# Side-chain replacements in a nanobody against Archaeoglobus AF_0666

The site on the Archaeoglobus UPF0251 protein AF_0666 posed a mixed chemical problem: nonpolar strand residues lay beside loops rich in lysine and glycine. A binder had to cover hydrophobic surface while accommodating charges and exposed backbone. Every structure and binding outcome described here was computed rather than measured.

Target sequence: MFRWRKGKCRGRKLRDIYISGLPAVRAMIPEPGTGKKPVAINLAEAEALRLVDYEEMSFDDAAAKMGVSKATVWRLVNAARKKMAKAVFEGRAILITKGGELERL

Starting nanobody (VHH) sequence: QVQLQESGGGLVQAGGSLRLSCVASGRTSKEDVMVWFRQAPGKERKFVAAISELSTIYAESVKGRFTISRDNAKNTVHLQMNSLKPEDTAVYYCHSYNEERNTEYWGKGTQVTVSS

Folding the sequences together gives this model.
């Protein structure tokens, strides 16, 4: 179990997102590649994608598990899905990034 | 505002080595993906290597010969280029991007010329 926090901007509060599984890979390589830069998917996006699309949880159940609103889960899943599509159709590698502060619990 | 400055380019014989550096001025984030691109005359700019906090990735043409590394304390990214070939001749550009912040920056480039 990990706690993930997006980097703070002035005037915004820190939000905790709970991550219960990490990706098995740190990158996915296209064949063939197109010479374009990688697409970056952060750990929060990866977790939302895992719970909703891999584990087939409802958005409500995923939201409860991640400690966030259903709207936040929807935003993260949609970002991840769009990035996956970009990677395939632009021939770009997927790079898993932290995208925030990560703390093991 | 971030400015990227490459250094370490030059003329080298085939089989030789060079080490490129890219220093960021201003505030960068360790969460940025740092990338090296290269552009040969008359050709499109092509991805060479990228580094994030978790991993590195290389273009197939340079895998095993080039190594990207990052020193966050010095806001510097390096590209160690070994076993250089004439086809590695290009202007090498440093690039930084962060998809969450929707930001990207480019350096001005450093020339690498590999003679046979």
């Amino acid at each position: 179990m990990f706690r993930w926090r997006k980097g703070k901007c002035r005037g915004r509060k820190l939000r905790d997102i709970y991550i219960s599984g990490l990706p098995a890979v740190r990158a996915m390589i296209p064949e063939p590649g197109t010479g374009k830069k990688p697409v970056a998917i952060n750990l929060a996006e990866a977790e939302a994608l895992r719970l909703v699309d891999y584990e087939e949880m409802s958005f409500d159940d995923a939201a409860a598990k991640m400690g966030v609103s259903k709207a936040t889960v929807w935003r993260l899943v949609n970002a991840a899905r769009k990035k996956m599509a970009k990677a395939v159709f632009e021939g770009r590698a997927i790079l898993i990034t932290k995208g925030g502060e990560l703390e093991r619990l | 505002q971030v400015q990227l400055q490459e250094s370490g380019g030059g003329l080298v014989q085939a089989g030789g080595s060079l080490r490129l550096s890219c220093v960021a001025s201003g505030r960068t984030s360790k969460e940025d993906v740092m990338v090296w691109f290269r552009q040969a005359p008359g050709k499109e700019r092509k991805f060479v290597a990228a580094i994030s906090e978790l991993s590195t990735i290389y273009a197939e043409s340079v895998k095993g010969r080039f190594t990207i590394s990052r020193d966050n304390a010095k806001n510097t990214v390096h590209l160690q280029m070994n076993s250089l070939k004439p086809e590695d001749t290009a202007v090498y550009y440093c690039h930084s991007y962060n998809e969450e912040r929707n930001t990207e920056y480019w350096g001005k480039g450093t020339q690498v010329t590999v003679s046979s």

Numbering is sequential along each chain, not by an antibody scheme. Target residues are labelled as such, and all others belong to the binder, whose binding loops are CDR1 to CDR3. Each trial modified the running best, initially the starting design.

Trial 1. Here Glu53Arg and Leu54Asn in CDR2, with Glu100Gly in CDR3, sharply lowered predicted binding. Glu53 had rested against target Lys98, Leu54 had covered target Ile96 to Lys98, and Glu100 had hydrogen-bonded to target Asn42. The variant could not be placed reliably, but charge repulsion and lost hydrophobic contact were plausible causes.

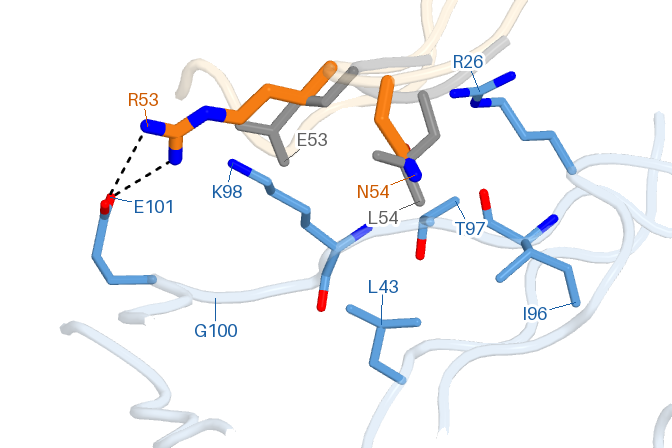
Leu54Asn and Glu53Arg near target Ile96, Thr97 and Lys98, with old side chains gray, new ones orange and target residues blue. Each close-up shows one of several predicted models, with close polar atoms joined by dashes; the discussion ignores those that don't recur across predictions.

Trial 2. The replacements Lys30Gln in CDR1 and Ser55Thr and Ile57Arg in CDR2 greatly weakened predicted affinity. The original residues had respectively grazed target Glu101 and contacted target Arg26 and Ile29. No dependable complex emerged, possibly because arginine brought charge into a nonpolar contact.

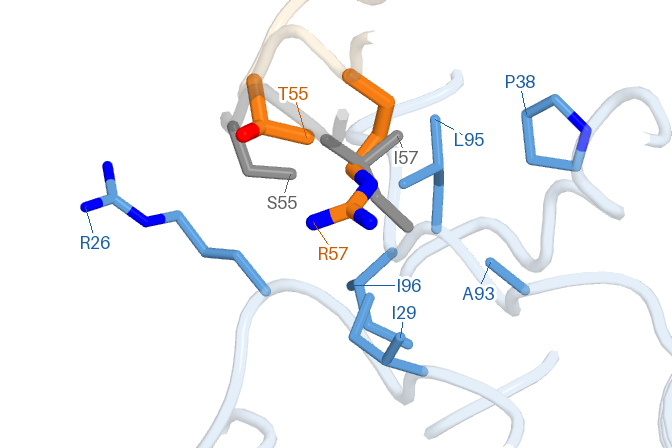
Ile57Arg and Ser55Thr near target Arg26, Ile29 and Leu95.

Trial 3. The outcome of Ile57Glu, with Tyr97Leu and Glu99Gln in CDR3, was a strongly destabilized modelled complex. Ile57 had touched target Ile29, Tyr97 had lain against target Lys37, and Glu99 had formed a salt bridge with target Lys83. The new geometry was too uncertain to show which change mattered.

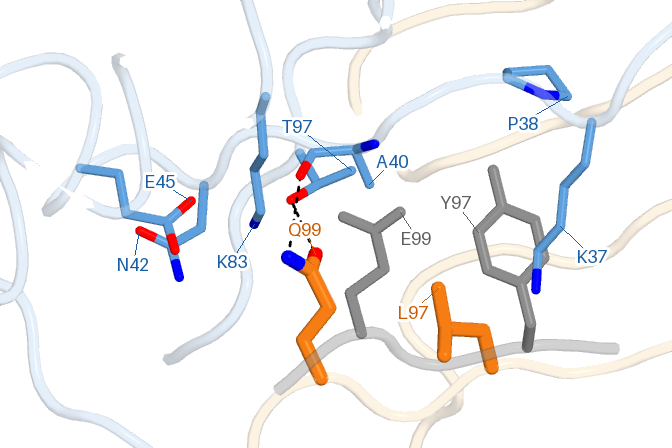
Glu99Gln and Tyr97Leu near target Lys37, Ala40 and Lys83.

Trial 4. For Leu54Phe and Tyr97Asn, the predicted change in binding was a decrease. Phe54 kept leucine's contacts and also reached target Arg26 and Leu43. Asn97, however, made no lasting contact, and His95 lost its hydrogen bond to target Lys37. Removing the ring at 97 probably outweighed the broader packing at 54.

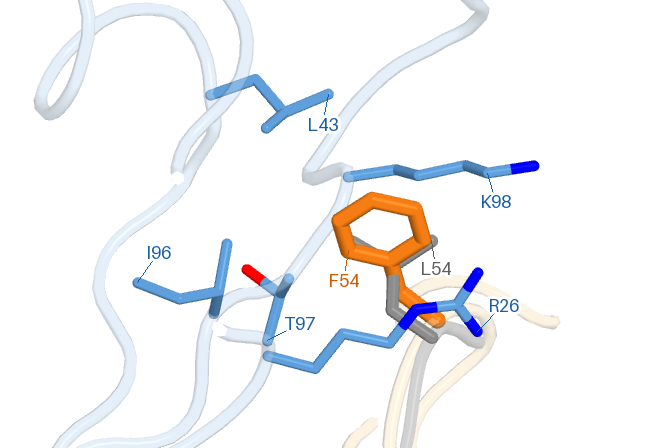
Leu54Phe near target Arg26, Leu43 and Ile96.

Trial 5. Predicted affinity after Ser55Asn and Tyr97Phe was essentially unchanged, and neither was kept. Asn55 added hydrogen bonds to the backbone of target Arg26 and Ile96. Phe97 stayed against target Lys37 but lost tyrosine's bond to the backbone of target Pro38. Either the hydroxyl was dispensable or gains offset its loss.

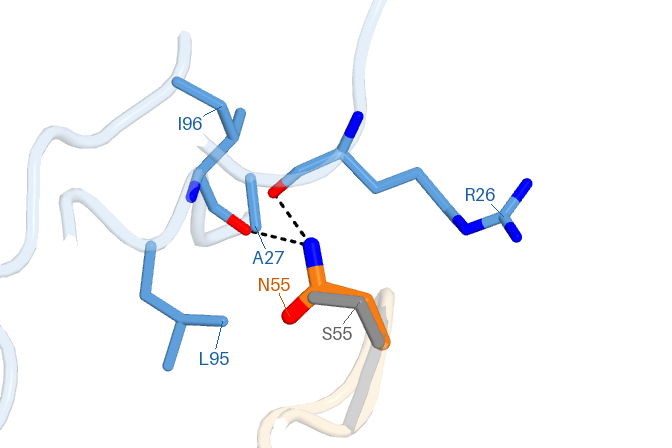
Ser55Asn near target Arg26, Leu95 and Ile96.

Trial 6. This trial concerned Tyr97Arg and Glu104Asp in CDR3, which severely hurt predicted binding. Both original residues had engaged target Lys37, Glu104 through a salt bridge. No reliable arrangement was found; arginine may have repelled the lysine, and the shorter aspartate may have fallen short of it.

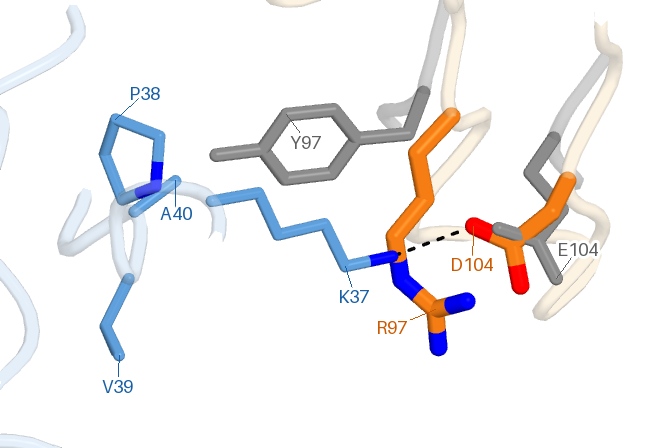
Tyr97Arg and Glu104Asp near target Lys37 and Pro38.

Trial 7. Here Leu54Tyr and Ser55Val lowered predicted binding. Tyr54 added contacts with target Arg26 and Leu43, and Val55 reached target Leu95, while Val33 lost its contact with that leucine. These contacts did not readily explain the decline.

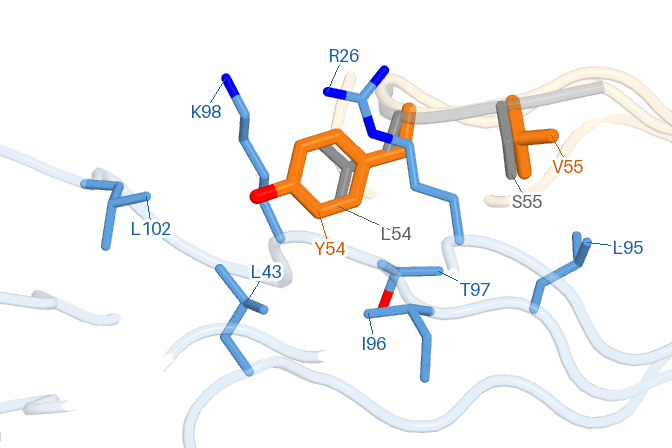
Leu54Tyr and Ser55Val near target Arg26, Leu43 and Leu95.

Trial 8. Ser52Met and Ile57Tyr in CDR2, together with Tyr97His, greatly weakened computed affinity. The replaced residues had contacted target Leu95, Ile29 and Lys37, respectively. The variant had no trustworthy placement, perhaps because the larger CDR2 side chains crowded the interface.

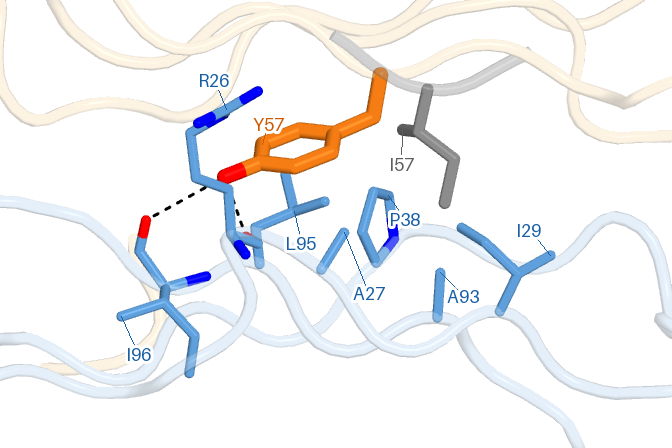
Ile57Tyr near target Ile29, Pro38 and Leu95.

Trial 9. The outcome of Glu31Tyr in CDR1, with Leu54Phe and Tyr97Phe, was a more stable modelled complex, and the variant became the running best. Tyr31 retained contact with target Gly99 and Gly100 and added hydrogen bonds to the backbone of target Gly100 and Glu101. Phe54 again reached target Arg26 and Leu43, while Phe97 covered target Lys37, Pro38 and Ala40. The contrast with trial 4 suggested value in a ring at 97, although Tyr31 could also have accounted for the difference.

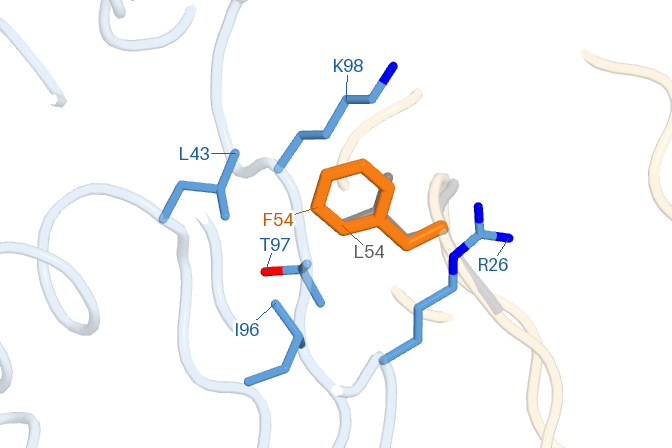
Leu54Phe near target Arg26, Leu43 and Lys98.

Trial 10. For Glu53Asp and Glu99Ser, the predicted change in binding was an increase, and both were carried forward. Glu53 had hydrogen-bonded to the backbone of target Lys98; the shorter Asp53 also bonded to that of target Gly99, possibly fitting this loop better. Ser99 gave up the salt bridge to target Lys83, and Tyr31 lost its backbone bonds, so the gain came despite lost polar contacts.

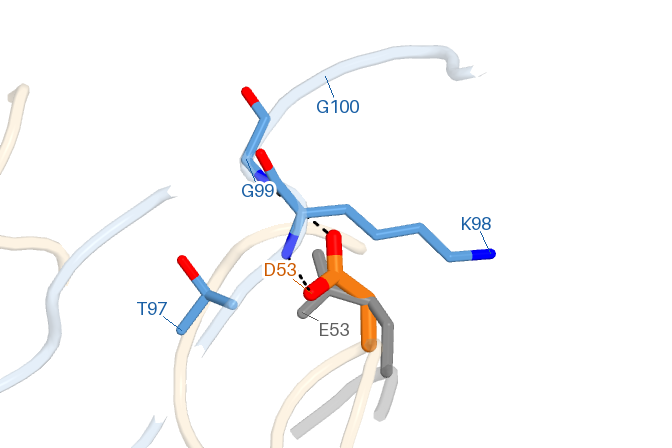
Glu53Asp near target Lys98 and Gly99.

Trial 11. Predicted affinity after Ser55Gly and Ile57Val improved, and both joined the running best. Gly55 surrendered serine's hydrogen bonds to the backbone of target Arg26 and Ile96, while Val57 kept isoleucine's contacts with target Ala27, Ile29, Pro38 and Leu95. Tyr31 regained its bond to the backbone of target Glu101. Smaller residues may have let CDR2 settle with less strain.

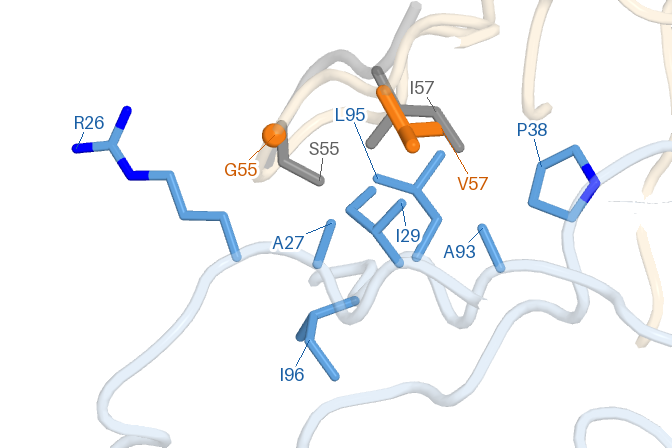
Ile57Val and Ser55Gly near target Arg26, Ile29 and Leu95.

Trial 12. Next came Tyr31Asn and, in CDR2, Ala50Leu, which severely hurt predicted binding. Asn31 lost tyrosine's hold on target Gly99 to Glu101. Leu50 met target Leu95, whereas alanine had met target Pro38, and framework Phe47 lost its backbone hydrogen bond to target Gly35. Added bulk may have shifted the binder.

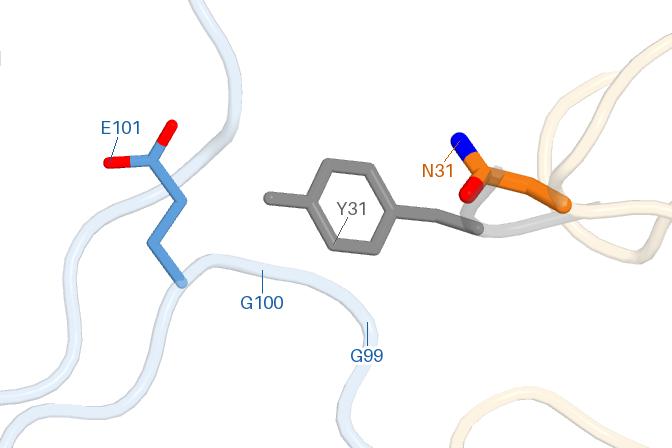
Tyr31Asn near target Gly99, Gly100 and Glu101.

Trial 13. Here Tyr31Asn, Ala50Trp and Asp53Val sharply lowered predicted binding, leaving no credible model of the complex. Tryptophan was probably too large for alanine's place against target Pro38, and valine's side chain could not reproduce aspartate's hydrogen bonds. The simultaneous loss of Tyr31 further obscured the cause.

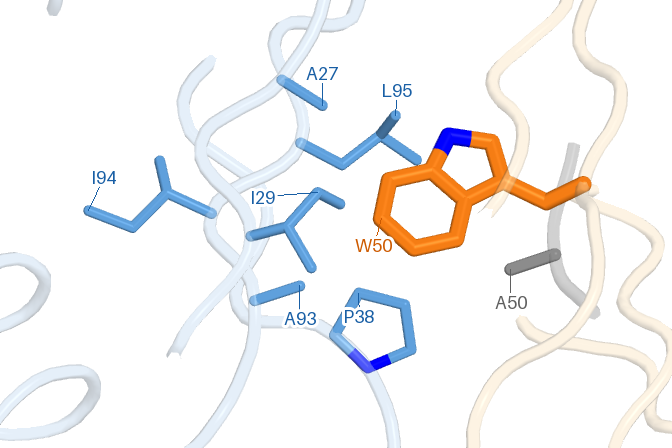
Ala50Trp near target Ile29, Pro38 and Leu95.

Trial 14. Tyr31His and Asp53Gln greatly weakened expected affinity. Both original residues had hydrogen-bonded to the target stretch from Lys98 to Glu101, and their successors' contacts could not be established. Because Ala50 was intact, disturbing this pair appeared sufficient for a large loss.

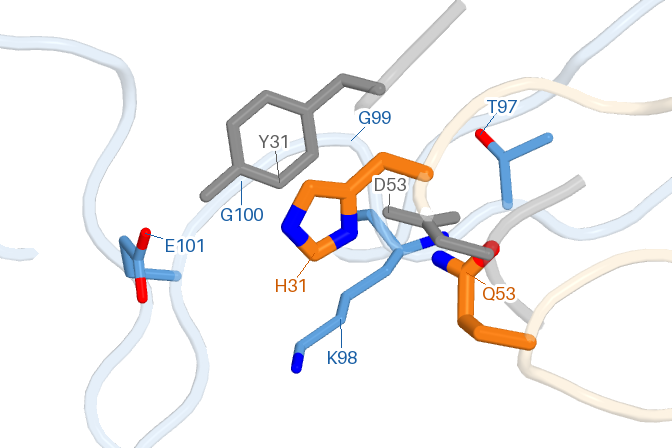
Asp53Gln and Tyr31His near target Lys98, Gly99 and Glu101.

Trial 15. The outcome of Gly55Pro and Val57Ile was a less stable modelled complex. Pro55 pressed against target Arg26, Leu95 and Ile96, which glycine had only brushed. However, Ile57 lacked valine's contact with target Ala27, and Ser52 lost contact with target Leu95. Proline's rigidity may have distorted CDR2.

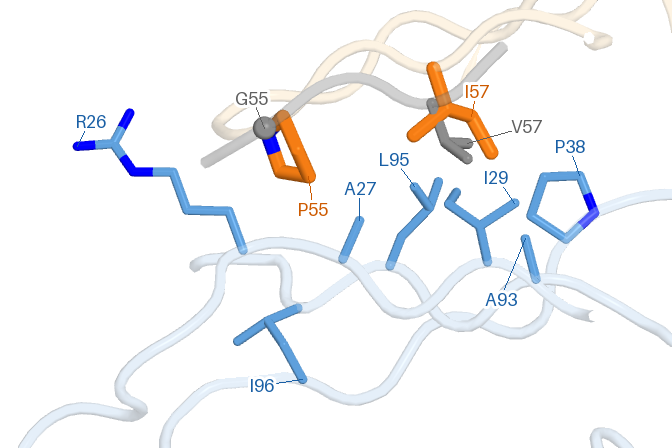
Val57Ile and Gly55Pro near target Arg26, Ala27 and Leu95.

Trial 16. For Asp53Ser, Phe97Ala and Glu100Asn, the predicted change in binding was a large decrease. Ser53 lost the bond to the backbone of target Gly99, and Ala97 scarcely reached target Lys37. Asn100 touched target Lys6 but lacked glutamate's hydrogen bond to target Asn42 and its salt bridge to target Lys83. Each loss could have contributed.

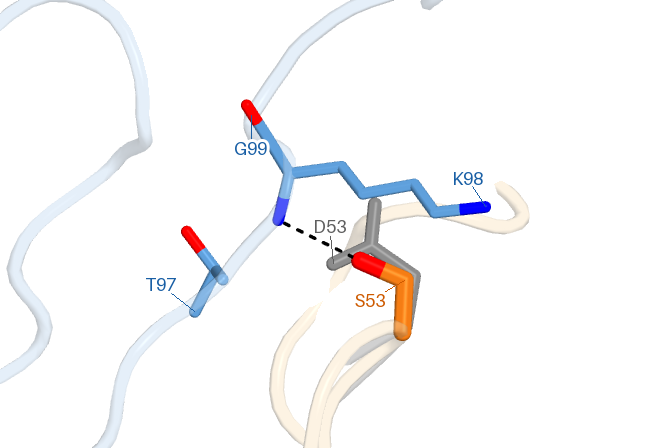
Asp53Ser near target Thr97, Lys98 and Gly99.

Trial 17. Predicted affinity after Asp53Trp, Thr56Gln and Glu100Arg was greatly reduced, and the binder's position became uncertain. Thr56 in CDR2 had only skimmed target Ala27 and Leu95. The likelier causes were the loss of aspartate's hydrogen bonds and the charge reversal beside target Lys83.

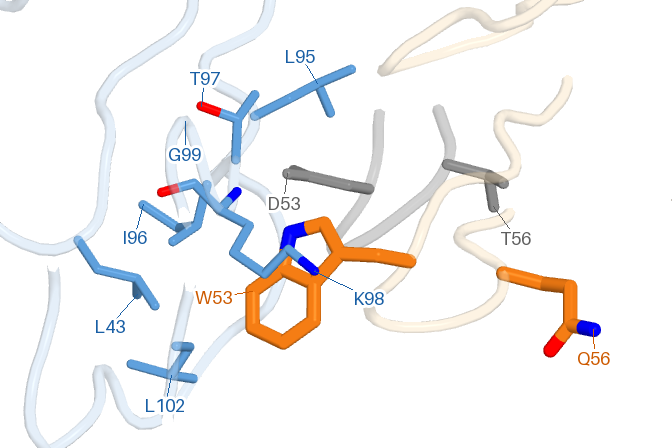
Asp53Trp and Thr56Gln near target Leu95, Lys98 and Gly99.

The best design overall came from trial 11 and carried Glu31Tyr, Glu53Asp, Leu54Phe, Ser55Gly, Ile57Val, Tyr97Phe and Glu99Ser. Its interface was modelled with confidence, and its predicted binding far exceeded that of the starting design.

Final sequence: QVQLQESGGGLVQAGGSLRLSCVASGRTSKYDVMVWFRQAPGKERKFVAAISDFGTVYAESVKGRFTISRDNAKNTVHLQMNSLKPEDTAVYYCHSFNSERNTEYWGKGTQVTVSS

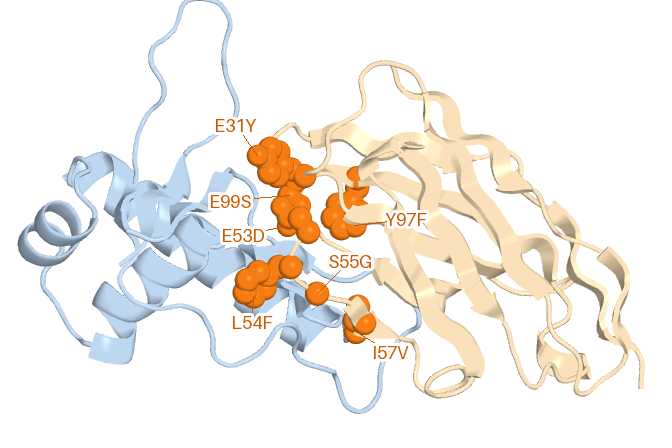
The final complex, with the target pale blue, the binder pale orange and side chains differing from the start as orange spheres.

The predictions favored aromatic side chains at three positions: Tyr31 against target Gly99 to Glu101, Phe54 across target Arg26, Leu43 and Ile96 to Lys98, and Phe97 against target Lys37 and Ala40. Flat rings can cover both exposed backbone and the hydrocarbon stems of basic residues. Elsewhere in CDR2 they favored small residues, namely Ala50, Ser52, Gly55 and a nonpolar Val57, with Asp53 bonding to the target backbone.

The favored design also paired Lys30 with target Glu101, Glu100 with target Lys83, and His95 and Glu104 with target Lys37, while framework Phe37 and Phe47 lay against that lysine's loop. The predictions disfavored variants with bulk at 50, charge or a large ring at 57, or a nonaromatic residue at 97, and those giving up Tyr31, Asp53 or Glu100. Because replacements always came in groups, these preferences for individual positions remained inferences.